# Fitting a nanobody to a winged helix regulator

We began with a nanobody lying against a winged helix family transcriptional regulator from Chloroflexota.

The target: MMEDNFIPLTPSNFDYMVTLVRHCPNAVAYEVLVSESQGYEVTRHEGREMARWRIHELRKALEPDPKKPRFIITVRGSGYRLAL

The starting binder: QVQLQESGGGTVQPGGSLKLSCSAAPEIISSDNRVGWFRQAPGQEREFVAGIILSDGTTYYADSVKGRFTISRDNAMNAVYLQMNSVKAEDTAVYYCAALKINYGDTTNYIRLYWGQGTQVTVSS

Co-folded model of the target and the binder:
């Protein structure tokens, strides 16, 4: 694997990443991921849509292949978690 | 300059034991860092094996290795270990140490993702 040990993140991507790190190895529910990272409350439905978009962007920044994520794992029906 | 270095790979019989080591530069060992092991068998995707959260010592494992492998750290040596017990043929792979560090920068926040070069483990009769 080519080493790329420097991955700059947008403010939102970084806040999501910090939240995933804080809860690792546990899944973070969609609405919790949004509220802890962004500082405002959302419904579970709103959170699912917002988190889906942001996780897509975060995977593009972090994963060697965003379609086969190695680090940011979907926990179906629950949310997302960090593998490492 | 290598910042993560694996060692301890080799050939081991099924049911045997092997201990892998990952040495790291001091700046990789901080309260927000996590260190872990991934492995890649020929023709397979690299998969997570075990991780340790350095801030509180929490360990966690892939289901395929729970009860057989133990991840640990040496606080004084900036090193992380993977004790592999009761090894099976399916454990044959190149094992990679990885570390993830959260960094706050002056203009942009970022993460640092470090990989070692890998150490081969072969389980054969």
């Amino acid at each position: 694997m080519m080493e790329d040990n420097f991955i700059p993140l947008t403010p939102s991507n970084f806040d999501y990443m910090v939240t995933l790190v804080r809860h690792c190895p546990n899944a973070v529910a969609y609405e919790v991921l949004v509220s802890e990272s962004q500082g405002y409350e959302v419904t579970r439905h709103e959170g699912r849509e917002m988190a889906r978009w942001r996780i897509h962007e975060l995977r593009k920044a972090l994963e060697p292949d965003p379609k086969k994520p190695r680090f940011i794992i979907t926990v179906r029906g629950s949310g997302y978690r960090l593998a490492l | 300059q290598v910042q993560l270095q694996e060692s301890g790979g080799g050939t081991v019989q099924p049911g045997g034991s092997l201990k892998l080591s990952c040495s790291a530069a001091p700046e990789i060992i901080s309260s927000d860092n996590r260190v872990g092991w991934f492995r890649q068998a020929p023709g397979q995707e690299r998969e997570f094996v075990a991780g340790i959260i350095l801030s509180d010592g929490t360990t966690y494992y892939a289901d395929s290795v729970k009860g057989r492998f133990t991840i640990s750290r040496d606080n004084a040596m900036n090193a992380v270990y993977l004790q592999m017990n009761s090894v099976k043929a399916e454990d044959t792979a190149v094992y990679y140490c990885a570390a993830l560090k959260i960094n706050y920068g002056d203009t942009t926040n970022y993460i640092r993702l470090y990989w070692g070069q890998g150490t081969q483990v072969t389980v054969s009769s």

Numbering runs sequentially along each chain, with no antibody scheme. Nothing was assayed: all structures and effects on binding were predicted by a model.

The binder's CDR3 followed the target's N-terminal loop, where binder N109 and I111 made backbone hydrogen bonds with target L9 and I7. Binder L100, I102 and Y104 covered a hydrophobic helical face formed by target F14, M17 and V21. Nearby, binder R34 and Y60 met target C24, while the framework leaned on target K68, R70, F71 and L84.

## 1. Y60R/T108N

With Y60R/T108N, we likely had a poorer binder than the start. In CDR2, Y60 had rested against target C24, P25 and A83, hydrogen bonding to the A83 backbone. Arginine kept only P25 and brought its positive charge near target R81. Binder position 108 also let go of target P8. Either mutation could have hurt, and we kept neither.

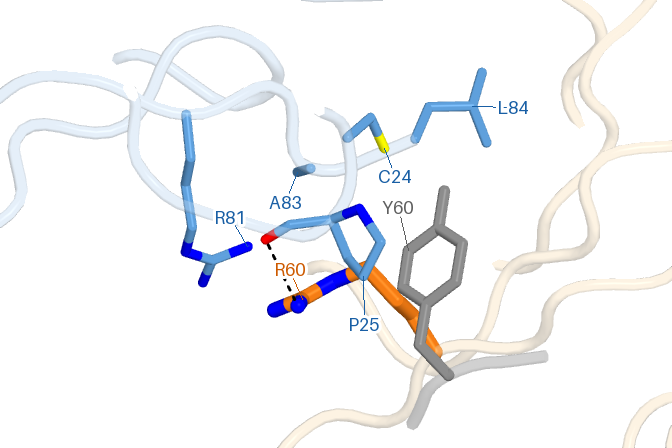
Y60R near target C24, P25 and R81, with the old side chain gray, the new one orange and target residues blue. The close-ups each come from a single predicted structure, whose polar contacts are dashed; some don't hold up in repeat predictions, and the text doesn't count them.

## 2. R34W/L100V

Computationally, the binder carrying R34W/L100V bound favorably compared with the start. In CDR1, tryptophan kept arginine's contacts with target V21, C24 and L84 and added a hydrogen bond to the C24 backbone. Binder position 100 moved from target M17 to V21 and L84. The pose shifted, bringing CDR2 onto target R22 and breaking binder E45's salt bridge with target K68.

An indole plausibly suited this nonpolar patch better than a charge, though the mutations were not separated. This became the best design so far.

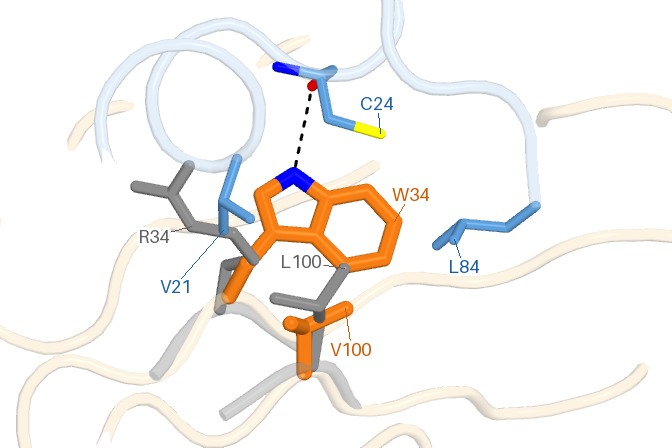
R34W/L100V near target V21, C24 and L84, with the old binder laid onto the new pose.

## 3. Y110N

Introducing Y110N gave no predicted shift in binding. Asparagine still touched target F6, suggesting that this CDR3 position did not need a ring. Binder I111 lost its backbone bond to target I7, while binder W115 gained a hydrogen bond to target E3, perhaps in compensation. We stayed with tyrosine.

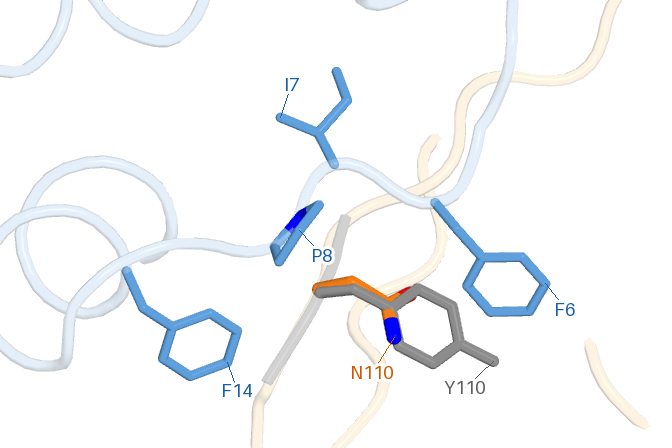
Y110N beside target F6, I7 and P8.

## 4. Y60L/Y110I/I111L

Y60L/Y110I/I111L likely made a far poorer binder than the best design so far. Y60 had hydrogen bonded to the backbone of target R22 and lain against H23 and P25. Leucine, shorter and without a hydroxyl, only grazed that region. Binder I110 still met target F6, and binder L111 kept its backbone bond but lost target F14. The missing tyrosine at 60 was a reasonable suspect, but three mutations came together. All were dropped.

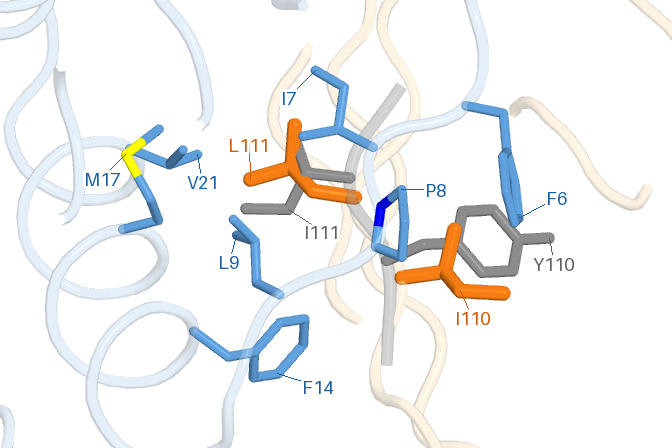
Y110I/I111L among target F6, I7, F14 and M17.

## 5. W34F/I102L

In the calculations, W34F/I102L bound very unfavorably compared with the best design so far. Phenylalanine, lacking the indole NH, lost the hydrogen bond to target C24, and it no longer reached target V21. Binder L102 touched target F14, V18 and V21, just as isoleucine had. The contacts pointed toward position 34, though this pair alone could not settle it. We kept neither mutation.

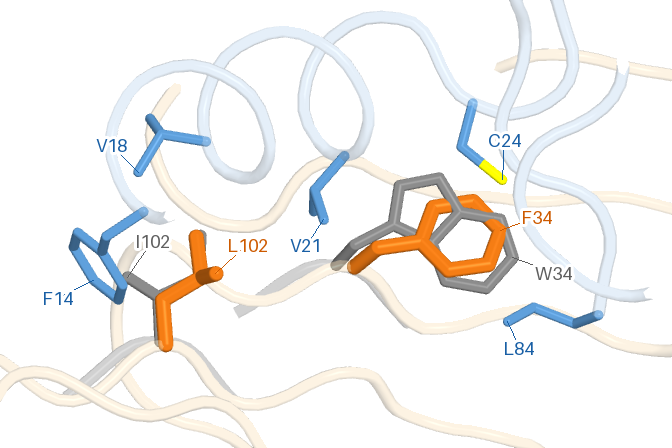
W34F/I102L against target F14, V18, V21, C24 and L84.

## 6. I53R/Y110L

Introducing I53R/Y110L brought a decline in predicted binding. In CDR2, I53 had leaned on target R22, whereas arginine found no stable partner, possibly because the two positive charges repelled. Binder L110 touched target F6 and P8. The whole pose moved, and binder W34 lost target V21 and C24, hydrogen bond included. The variant was set aside.

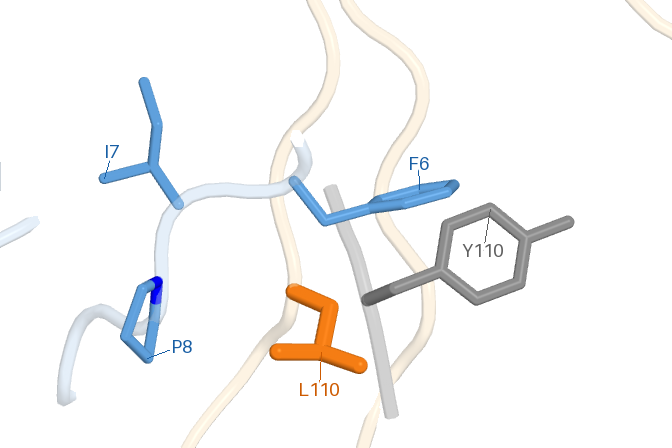
Y110L near target F6, I7 and P8, with the old binder superposed on the new pose.

## 7. N109I

N109I likely gave a poorer binder than the best design so far. Isoleucine preserved both the backbone bond to target L9 and the contact with target F14. Further along, binder L113 lost target E3, but the contacts offered no clear explanation. Asparagine stayed.

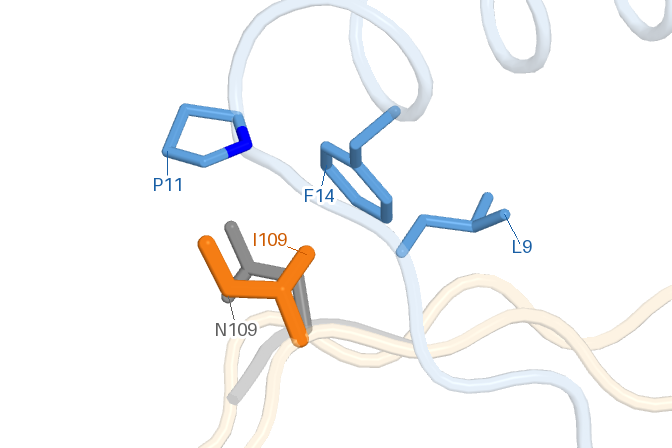
N109I beside target L9, P11 and F14.

## 8. Y104L/Y110E/I111V

As modelled, Y104L/Y110E/I111V bound less favorably than the best design so far. Binder L104 still touched target F14. However, binder position 110 switched from target F6 to I7, and the backbone bond from binder position 111 moved from target I7 to F6. That looked like a slip in how the two chains paired, which may have been the cost. None of these went forward.

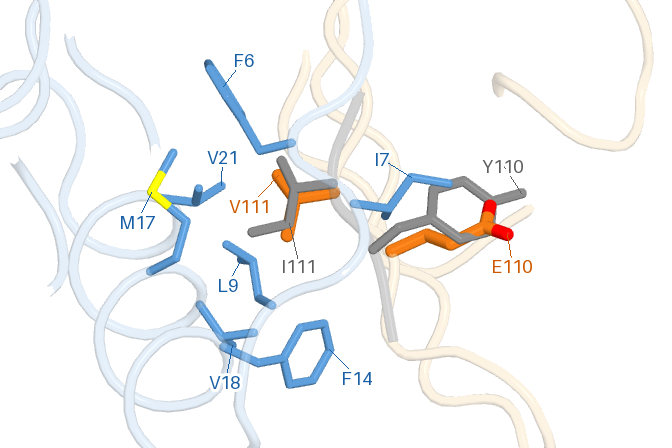
Y110E/I111V near target F6, I7, F14 and M17.

## 9. I102L

Introducing I102L alone gave an improvement in predicted binding. Leucine met the same target residues, F14, V18 and V21, and binder I111 actually lost target F14, so the contacts did not explain the gain. Perhaps branching further from the backbone let the side chain settle better against the helix.

This also suggested that W34F had been the damaging half of variant 5. I102L joined R34W/L100V in the best design so far.

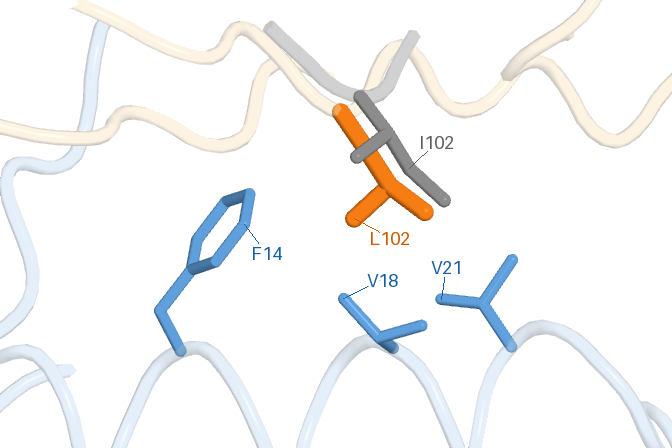
I102L against target F14, V18 and V21.

## 10. R112M/L113M

With R112M/L113M, the binder was likely poorer than the best design so far. R112 had lain against target F6, while methionine only brushed N5 and F6. Binder position 113 traded target M2 and L84 for F71 and a backbone hydrogen bond to N5. Apparently the new contacts did not repay the lost ones, and we kept neither mutation.

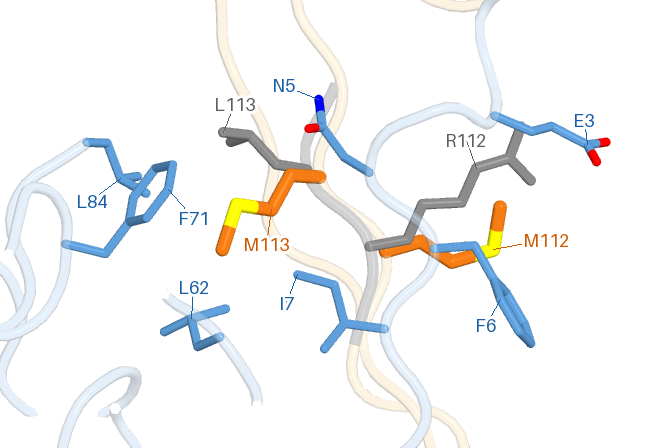
R112M/L113M among target N5, F6, F71 and L84.

## 11. L113W

Computationally, L113W bound unfavorably compared with the best design so far. Tryptophan reached target N5, I7, L62 and F71, but gave up M2 and L84. Leucine's reach between the two ends of the target chain may have mattered more than extra bulk. Leucine stayed.

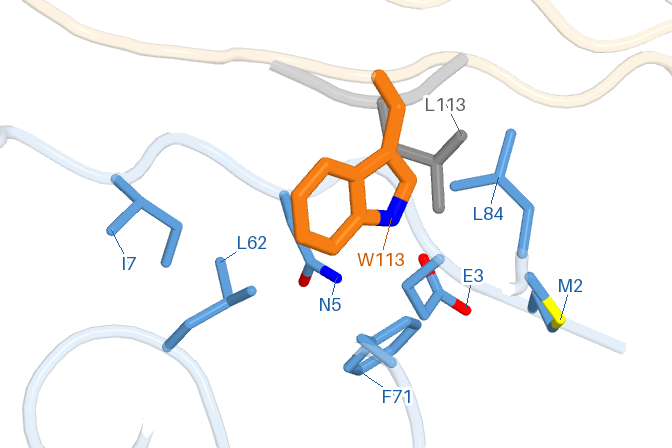
L113W amid target M2, N5, I7, L62, F71 and L84.

## 12. Y104F/R112P

Introducing Y104F/R112P produced a steep decline in predicted binding. Y104 and R112 had touched target F14 and F6, respectively, but the variant could not be placed reliably, leaving no new contacts to interpret. Phenylalanine removes only a hydroxyl, whereas proline removes a backbone NH and restricts the chain. Proline was therefore the likelier cause, on chemistry alone. Both were dropped.

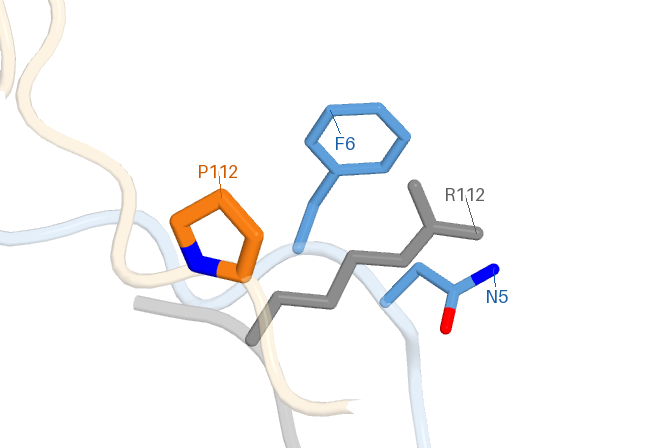
R112P with target N5 and F6.

## 13. Y104D

Y104D left the binder likely on par with the best design so far. Aspartate still touched target F14 despite being small and charged, so the aromatic ring seemed dispensable here. That also strengthened the case against proline in the previous variant. We retained Y104.

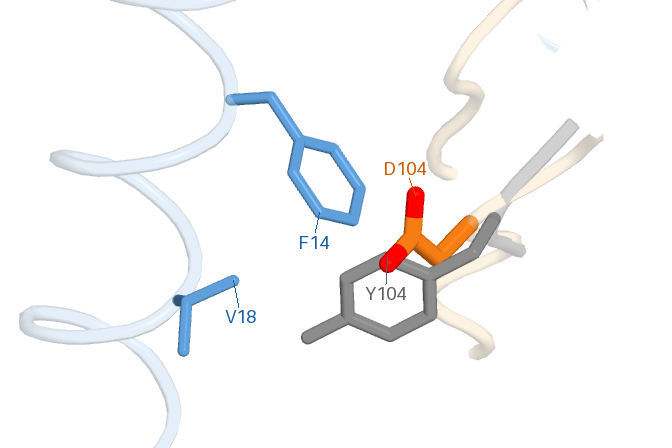
Y104D beside target F14 and V18.

## 14. V100T/R112K

In the model, V100T/R112K bound far less favorably than the best design so far. Threonine has nearly valine's shape, but swaps a methyl for a hydroxyl, and it scarcely reached target V21 and L84. Binder K112 kept target F6 and added N5. A polar group in a hydrophobic patch was a plausible cause, although neither mutation was tested alone. We discarded the pair.

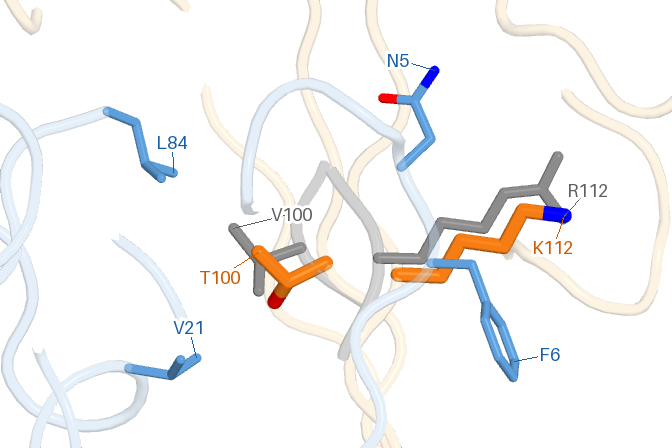
V100T/R112K near target N5, F6, V21 and L84.

## 15. W34L

Introducing W34L brought a large drop in predicted binding. Leucine still touched target C24, but lost the hydrogen bond and both V21 and L84. Binder V100 lost target V21 too. As with phenylalanine, hydrophobicity alone seemed insufficient: the site apparently favored tryptophan's breadth and its hydrogen bond donor. W34 stayed.

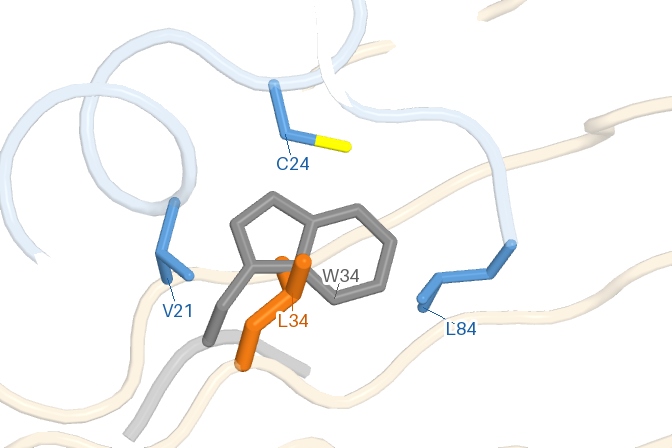
W34L against target V21, C24 and L84.

## 16. L113M

L113M alone likely made a poorer binder than the best design so far. Methionine kept target L84 but exchanged M2 for F71. Every replacement of binder L113 had now lost target M2, which suggested that this contact was worth having. We kept leucine.

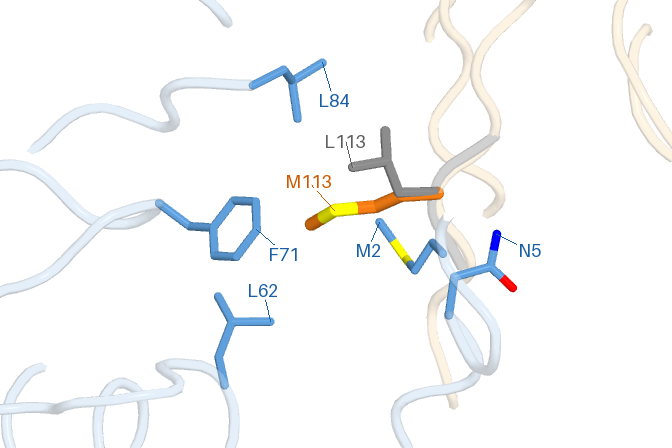
L113M near target M2, F71 and L84.

## 17. K101R/T108E/Y110R

Computationally, K101R/T108E/Y110R bound more favorably than the best design so far. K101 had had no consistent partner, but arginine reached target F6, as did binder N103. Binder R110 retained tyrosine's contacts with target F6, I7 and P8, while binder E108 only skimmed P8.

Arginine's flat guanidinium group can lie against an aromatic ring, and its charge may have suited the target's acidic N-terminus. No single mutation could be credited, and all three went forward.

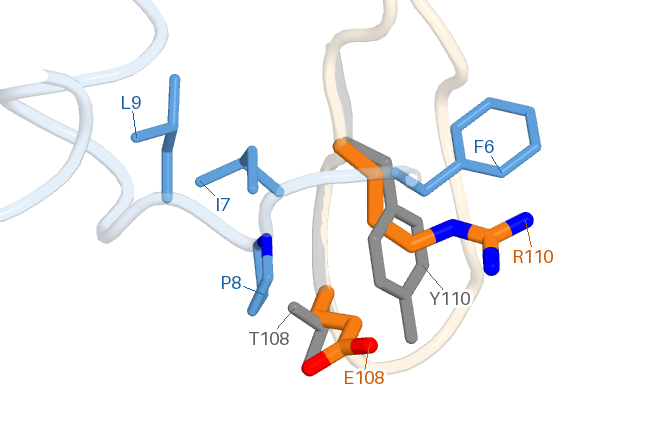
T108E/Y110R along target F6, I7, P8 and L9.

## 18. R110M

Introducing R110M gave no real shift in predicted binding. Methionine covered target F6, I7 and P8 just as arginine had, suggesting that the positive charge at binder position 110 was not essential. We kept arginine.

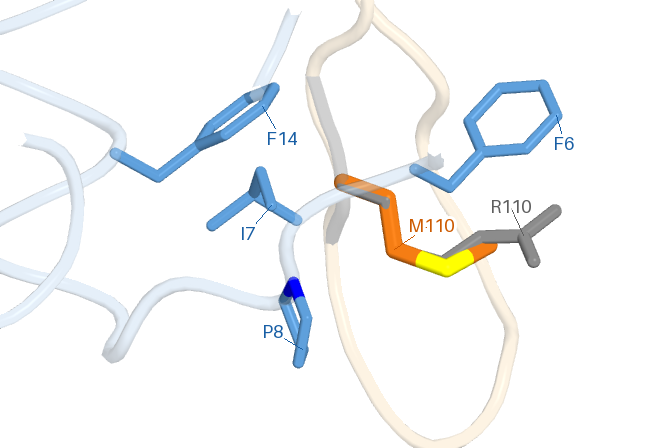
R110M beside target F6, I7 and P8.

## What this target wants

The overall best was variant 17, carrying R34W/L100V/K101R/I102L/T108E/Y110R. It was predicted to bind far better than the start, with a confidently modelled interface.

Its sequence: QVQLQESGGGTVQPGGSLKLSCSAAPEIISSDNWVGWFRQAPGQEREFVAGIILSDGTTYYADSVKGRFTISRDNAMNAVYLQMNSVKAEDTAVYYCAAVRLNYGDTENRIRLYWGQGTQVTVSS

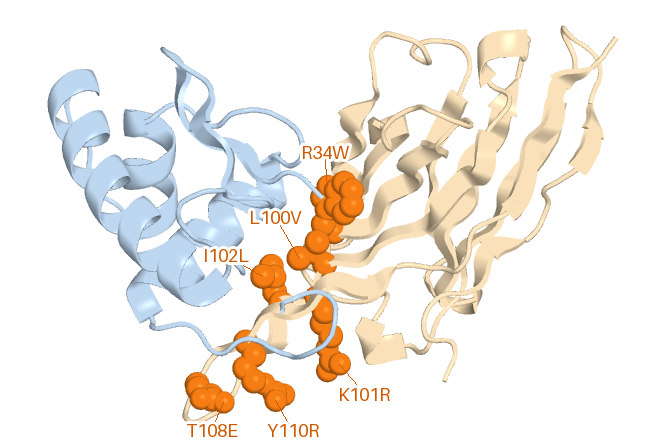
The whole final complex, with the target pale blue, the binder pale orange and side chains that differ from the start as orange spheres.

So what did the predictions favor? First, close nonpolar coverage of target V21, C24 and L84, with tryptophan at binder position 34 donating a hydrogen bond and valine at 100 beside it. Leucine at binder 102 suited the helical face of target F14, V18 and V21.

Second, they favored a CDR3 that followed the target's N-terminal loop. Binder N109 and I111 paired with its backbone, binder R101 and R112 met target F6, and binder L113 bridged target M2 and L84. In CDR2, I53 and Y60 engaged target R22, with binder D56 adding a salt bridge. Binder positions 104 and 110 tolerated quite different side chains.

The predictions argued against smaller residues at binder position 34, isoleucine at 109, and methionine or tryptophan at 113. Less certainly, because these came with other mutations, they also disfavored replacing Y60 or I111, arginine at 53, a polar group at 100, and proline at 112.